Engineer: An arginine on a target strand, salt-bridged to the binder's helix, marks this site on the YciI family protein from Corynebacterium massiliense.

The target sequence is: MTYFVVSYSYRADNPRLDALLSQHDAYVRELASAGHIVAAGPLTDSAGGTLIIVKLPADTSAADTPAGVLELLADDPLIKAGVVTQRCVRRWEPAQL

The starting minibinder is: SNANLKLYTVTVKLRGLDPPTYYRVDVRAKSEAEALRRFKRIAKKDGIDPDRFVDVDIETVPQ

Computed backbone of the complex, before any changes:
Amino acid sequence: MTYFVVSYSYRADNPRLDALLSQHDAYVRELASAGHIVAAGPLTDSAGGTLIIVKLPADTSAADTPAGVLELLADDPLIKAGVVTQRCVRRWEPAQL
Amino acid sequence: SNANLKLYTVTVKLRGLDPPTYYRVDVRAKSEAEALRRFKRIAKKDGIDPDRFVDVDIETVPQ
């Protein structure tokens, strides 16, 4: 399994944001049901944004790379609506707890 | 014995993506130059061509 942490930044003053966040939550829950999402949720500090932790099978296909992660999330309502001002993709190695 | 390795956070902007998209990796290295070389190798394994890097930022967690 290969893991990536994806963060979105978006304008906090966008009047459509609450409705789009609800649609985003439904999208993420569907991906989680398919086994692709470890965890997701808003960052609650003043900077805001959302965090999405993705897991993919470890192979060399586009599906298990940062490009594959971005493709998996391409239909995210937040992305499609254009309210995300930037994204960050980070490789992550979970500790065994 | 005394490890000269430092933890570097390397962040790049990926050319041509909308919205602006960043790729970030933490690497342990003895210098910024080594950190960037290791970052490039990791990025290539992740399917990211280093020719796409824009605005390279390297930060340390020195102490």

How do they meet?

Analyst: All structures and binding effects here are computed, so experiments might show something different. That arginine is target Arg91, paired with binder Asp46, which also rests against target Phe4. The binder's second strand runs alongside the target strand, with Tyr22, Arg24 and the nearby loop residue Pro20 forming backbone hydrogen bonds to target Arg87 and Val89.

Engineer: The first step changes binder proline 20 to asparagine and aspartate 26 to glutamate. What happens?

Analyst: The modelled interface deteriorates sharply. Pro20 bonds to the backbone of target Arg87, while Asp26, on the second strand, has no steady partner. The variant cannot be placed reliably, so its contacts offer no explanation. The start remains the parent, the design we build on.

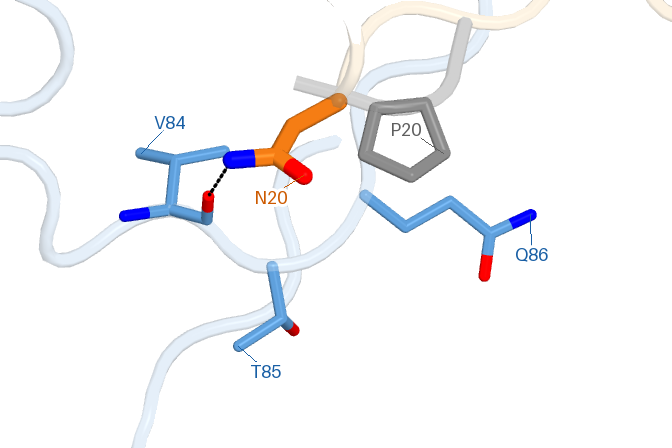
Proline 20 to asparagine, with the old side chain gray, the new one orange, and target Val84, Thr85 and Gln86 blue. The close-ups each come from a single predicted structure, whose polar contacts are dashed; the text goes by what most predictions agree on, which may be fewer bonds.

Engineer: What about aspartate 18 to valine, in the binder's loop?

Analyst: Predicted binding is stronger, and Val18 joins the parent. Either residue only grazes target Arg87, but binder Asp26 gains a salt bridge to target Arg90, so the benefit may be indirect.

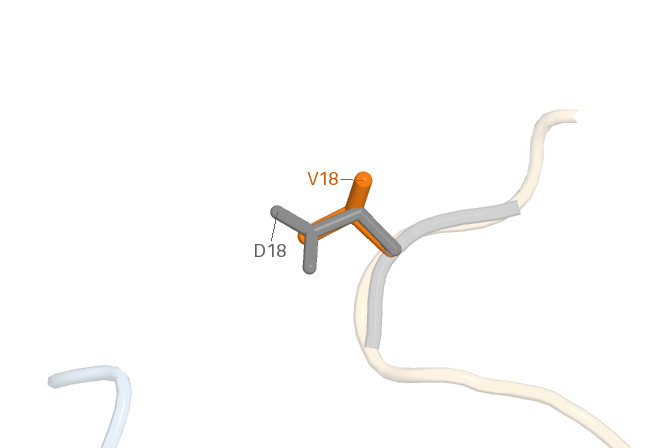
Aspartate 18 to valine, with no target residue close enough to draw.

Engineer: And its neighbour, leucine 17 to tryptophan?

Analyst: That is predicted to be tolerated, with no real gain. Leucine brushes target Leu70, whereas tryptophan lies against Leu70 and Ala67. Extra contact here apparently adds little, and the parent keeps leucine.

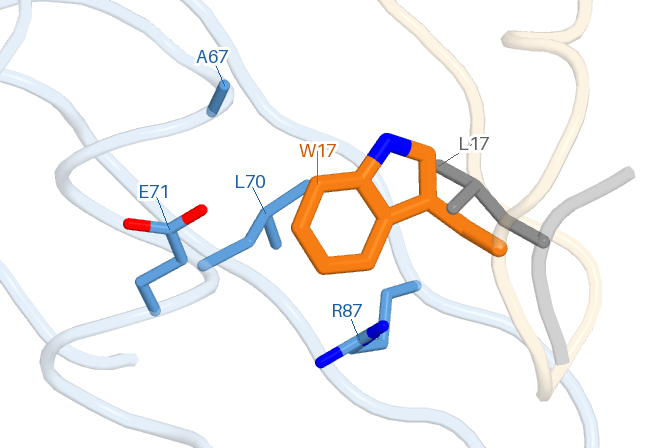
Leucine 17 to tryptophan, with target Ala67, Leu70, Glu71 and Arg87.

Engineer: Suppose proline 20 goes to tryptophan and arginine 24 to phenylalanine.

Analyst: The pair is predicted to be very damaging and is dropped. Trp20 keeps the bond to target Arg87, adds a backbone bond to Thr85 and touches Gln86, while binder Asp46 gains bonds to target Thr65 and Ala67. Phe24 still meets target Cys88 and Arg90, but binder positions 22 and 24 lose their backbone bonds to target Val89, and Asp26 loses its salt bridge. The new contacts seem unable to make up for disrupted strand pairing.

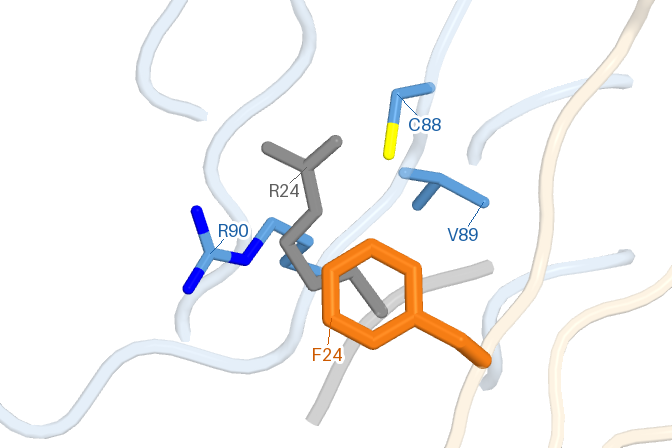
Arginine 24 to phenylalanine, with target Cys88, Val89 and Arg90.

Engineer: How does tyrosine 23 to proline fare, in the binder's second strand?

Analyst: It is predicted to impair binding severely, so tyrosine stays. Tyr23 leans on target Pro66, whereas the variant finds no dependable placement. Proline removes the aromatic ring, lacks an amide hydrogen and constrains the backbone, any of which could unsettle this strand.

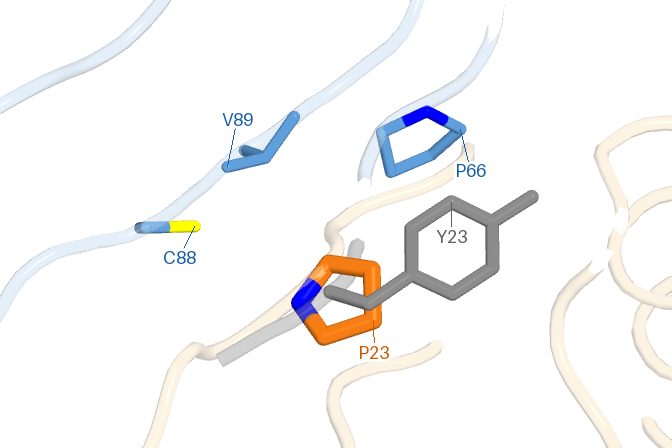
Tyrosine 23 to proline, overlaid on the parent's pose, with target Pro66, Cys88 and Val89.

Engineer: What comes of aspartate 51 to serine with valine 61 to isoleucine?

Analyst: The modelled interface improves, and both substitutions carry forward. These binder loop positions have no consistent contact with the target before or after, so the contacts don't explain the gain.

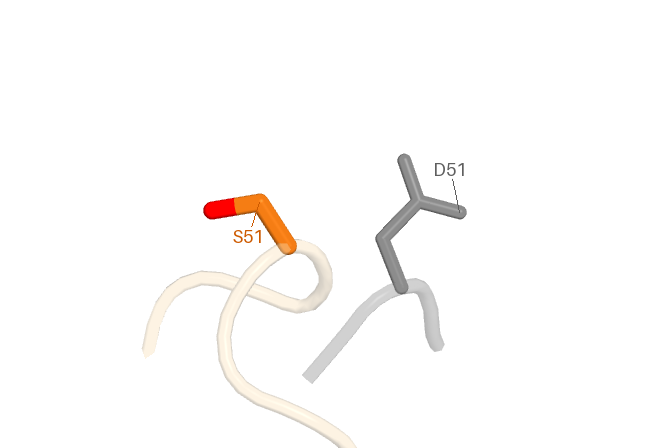
Aspartate 51 to serine, with no target residue near enough to show.

Engineer: And leucine 14 to tyrosine, in the binder's first strand, with proline 19 to glutamine in the loop?

Analyst: Predicted binding is much weaker, and neither is kept. Pro19 nestles against target Ile79, Val84 and Thr85, whereas glutamine only skims Ile79, Val84 and Arg87. Position 14 trades a faint touch on target Leu70 for one on Pro66. Losing proline's fit against a nonpolar patch is a plausible cause, though this step doesn't isolate it.

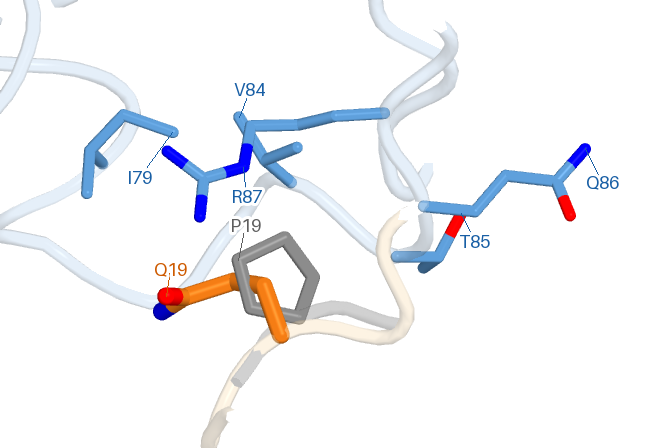
Proline 19 to glutamine, with target Ile79, Val84, Thr85, Gln86 and Arg87.

Engineer: What does tyrosine 23 to glutamine do?

Analyst: It is predicted to be very harmful and is discarded. In the current parent, Tyr23 sits against target Val89, while glutamine scarcely reaches Val89 or Pro66. Since glutamine can form a normal strand backbone, the tyrosine side chain itself probably matters.

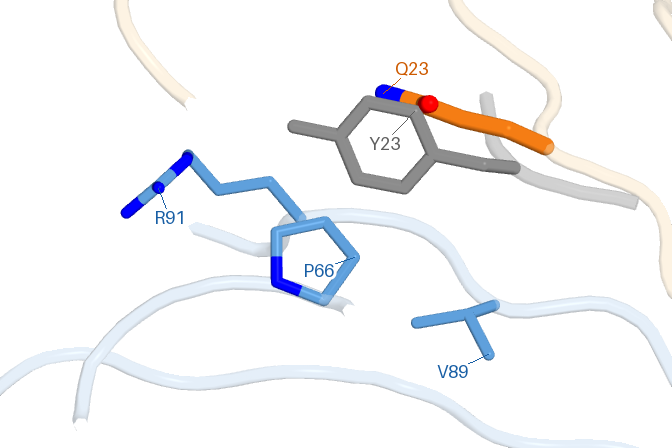
Tyrosine 23 to glutamine, with target Pro66, Val89 and Arg91.

Engineer: Take the flanking positions: tyrosine 22 to alanine and arginine 24 to tyrosine.

Analyst: Together they are predicted to impair binding greatly, so the parent stands. Tyr22 covers target Gln86 and Cys88, and Arg24 lies along target Arg90 while bonding to the backbone of Val89 and Arg91. No credible bound arrangement emerges for the variant. Alanine would strip away the ring's packing, but Tyr24 may share the blame.

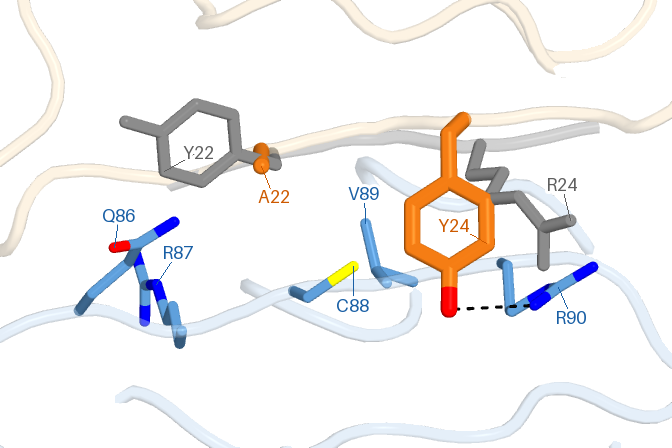
Tyrosine 22 to alanine and arginine 24 to tyrosine, with target Gln86 through Arg90.

Engineer: How about tyrosine 23 to valine, with isoleucine 42 to glutamate in the binder's helix?

Analyst: The modelled interface deteriorates badly, and both are left behind. The parent sets Tyr23 against target Val89 and Ile42 against target Arg91, but the variant's placement is uncertain. Valine suits strands and glutamate could pair with arginine, yet lost nonpolar packing may outweigh those attractions.

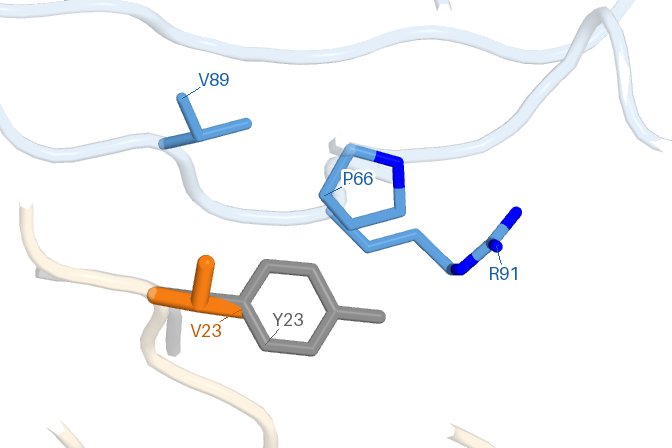
Tyrosine 23 to valine, with target Pro66, Val89 and Arg91.

Engineer: What happens with leucine 14 to tryptophan alone?

Analyst: Predicted binding is weaker, so leucine remains. Leu14 hardly reaches target Leu70, while tryptophan presses against Leu70 and Pro66. Added contact doesn't explain a loss, though the bulky ring might strain the binder's own packing.

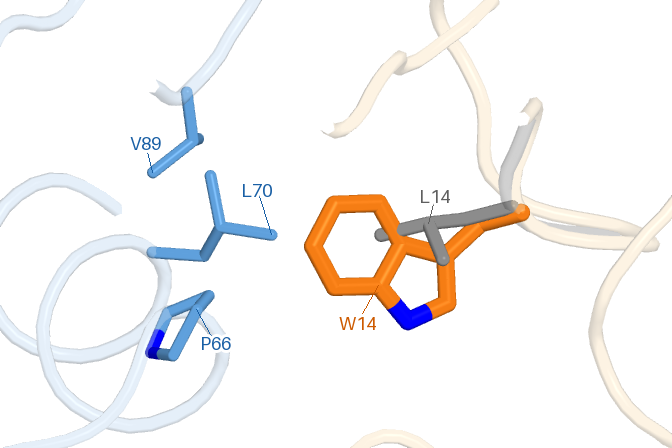
Leucine 14 to tryptophan, with target Pro66, Leu70 and Val89.

Engineer: And proline 20 to glutamate with isoleucine 42 to valine?

Analyst: This step is predicted to be harmless but no advance, leaving the parent unchanged. Glu20 retains the backbone bond to target Arg87, adds one to Thr85 and hydrogen-bonds to Gln86. Meanwhile, the smaller Val42 only brushes target Arg91, and binder Pro19 loses its packing with target Ile79. Gains and losses may cancel, and proline is evidently not essential at position 20.

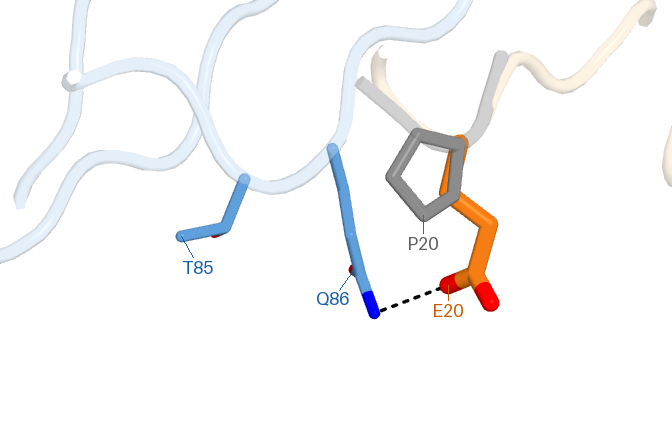
Proline 20 to glutamate, with target Thr85 and Gln86.

Engineer: What about tyrosine 22 to arginine with isoleucine 42 to leucine?

Analyst: That combination is predicted to be damaging and isn't adopted. Arg22 preserves the backbone pairing and the contact with target Cys88, but hydrogen-bonds to Gln86 where tyrosine lay against it. Leu42 loses isoleucine's contact with target Arg91. Either loss of packing could matter, as could adding positive charge beside an arginine-rich strand.

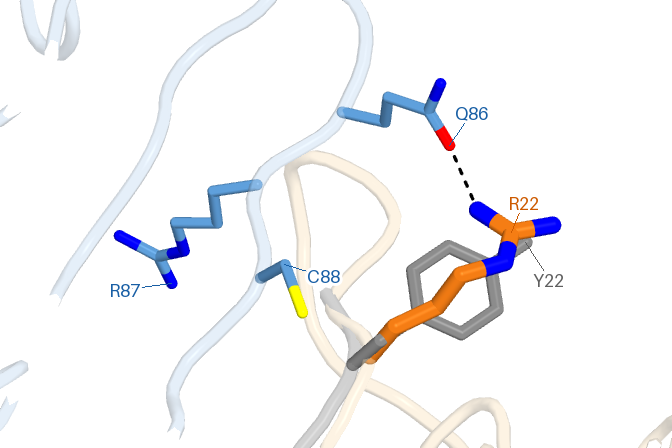
Tyrosine 22 to arginine, with target Gln86, Arg87 and Cys88.

Engineer: How does valine 25 to glutamate turn out, on the binder's second strand?

Analyst: Predicted binding is far weaker, and valine stays. Val25 rests against target Arg91, whereas glutamate hydrogen-bonds to that residue's backbone. Arginine has a hydrocarbon stem as well as a charged tip, and a nonpolar, strand-favoring neighbour seems to suit it better here than an opposite charge.

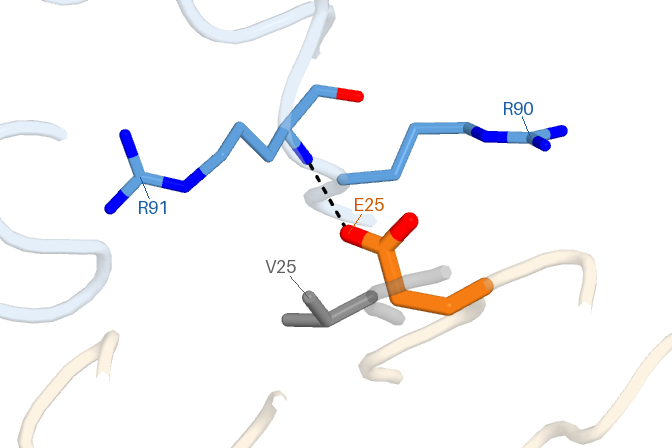
Valine 25 to glutamate, with target Arg90 and Arg91.

Engineer: And threonine 9 to serine, in the binder's first strand, with arginine 24 to glutamine?

Analyst: The pair is predicted to be advantageous, and both enter the parent. Gln24 keeps the backbone bonds to target Val89 and Arg91 and still lies along Arg90, without putting a positive charge beside it. Relief of that repulsion is a likely reason. Position 9 has no steady target contact either way, but a contribution from serine can't be excluded.

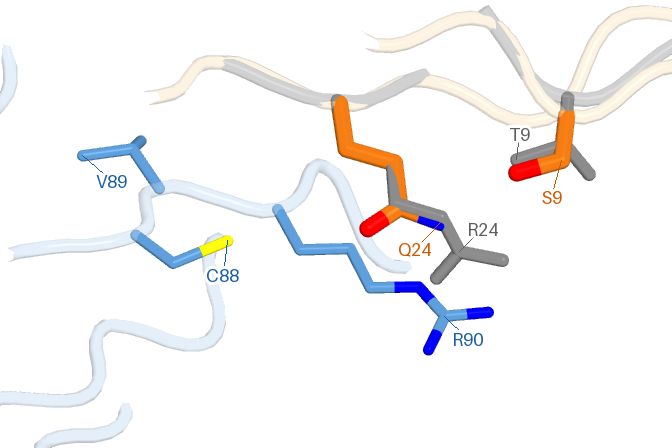
Arginine 24 to glutamine and threonine 9 to serine, with target Cys88, Val89 and Arg90.

Engineer: What follows from proline 19 to tyrosine with proline 20 to leucine?

Analyst: They are predicted to be highly damaging, and both prolines stay. The parent's Pro19 fits against target Ile79, Val84, Thr85 and Arg87, and Pro20 bonds to the Arg87 backbone. The variant has no trustworthy docked position. Because position 20 accepts glutamate in an earlier step, suspicion leans toward Tyr19, though leucine could also be at fault.

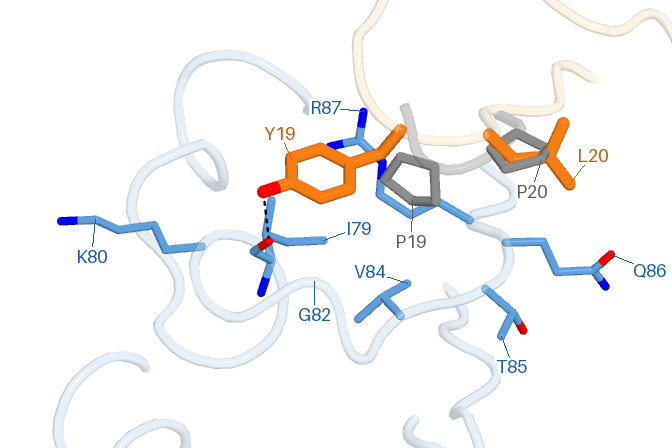
Proline 19 to tyrosine and proline 20 to leucine, with target residues including Ile79, Val84, Thr85 and Arg87.

Engineer: Which design comes out best overall?

Analyst: The one combining threonine 9 to serine, aspartate 18 to valine, arginine 24 to glutamine, aspartate 51 to serine and valine 61 to isoleucine. Its predicted binding is much stronger than the start's, and its interface is confidently modelled.

Its sequence is: SNANLKLYSVTVKLRGLVPPTYYQVDVRAKSEAEALRRFKRIAKKDGIDPSRFVDVDIETIPQ

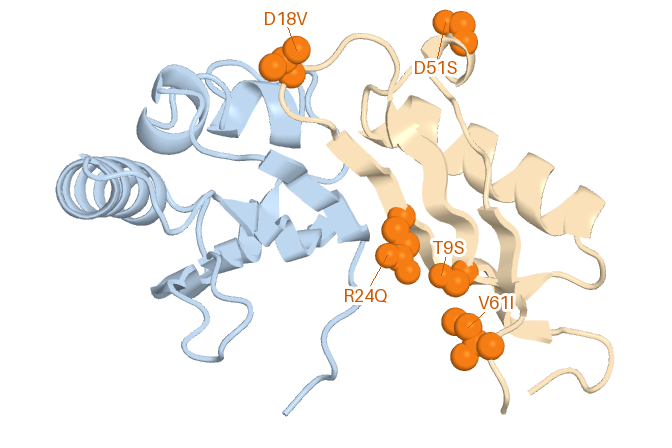
The whole final complex, with the target pale blue, the binder pale orange and side chains that differ from the start as orange spheres.

Engineer: So what does this target want from a binder?

Analyst: The predictions favor intact backbone pairing from binder positions 20, 22 and 24 to target Arg87, Val89 and Arg91, with binder Thr21 also hydrogen-bonding to Arg87. At one end, they favor a compact proline at 19 against target Ile79 and Val84. Along the strand, they favor tyrosines at 22 and 23 and a neutral polar residue at 24, beside target Arg90. Around target Arg91, they favor the binder's branched, nonpolar Val25 and Ile42, with acidic groups placed at Asp26 and Asp46, which pair with target Arg90 and Arg91 respectively.

Among these, single substitutions support Tyr23 and Val25, while the rest is inferred from paired changes or contacts. The predictions argue against proline or glutamine at 23, glutamate at 25 and tryptophan at 14. Less certainly, they disfavor replacing Pro19, putting an aromatic ring at 24, or facing the target's arginines with positive charge.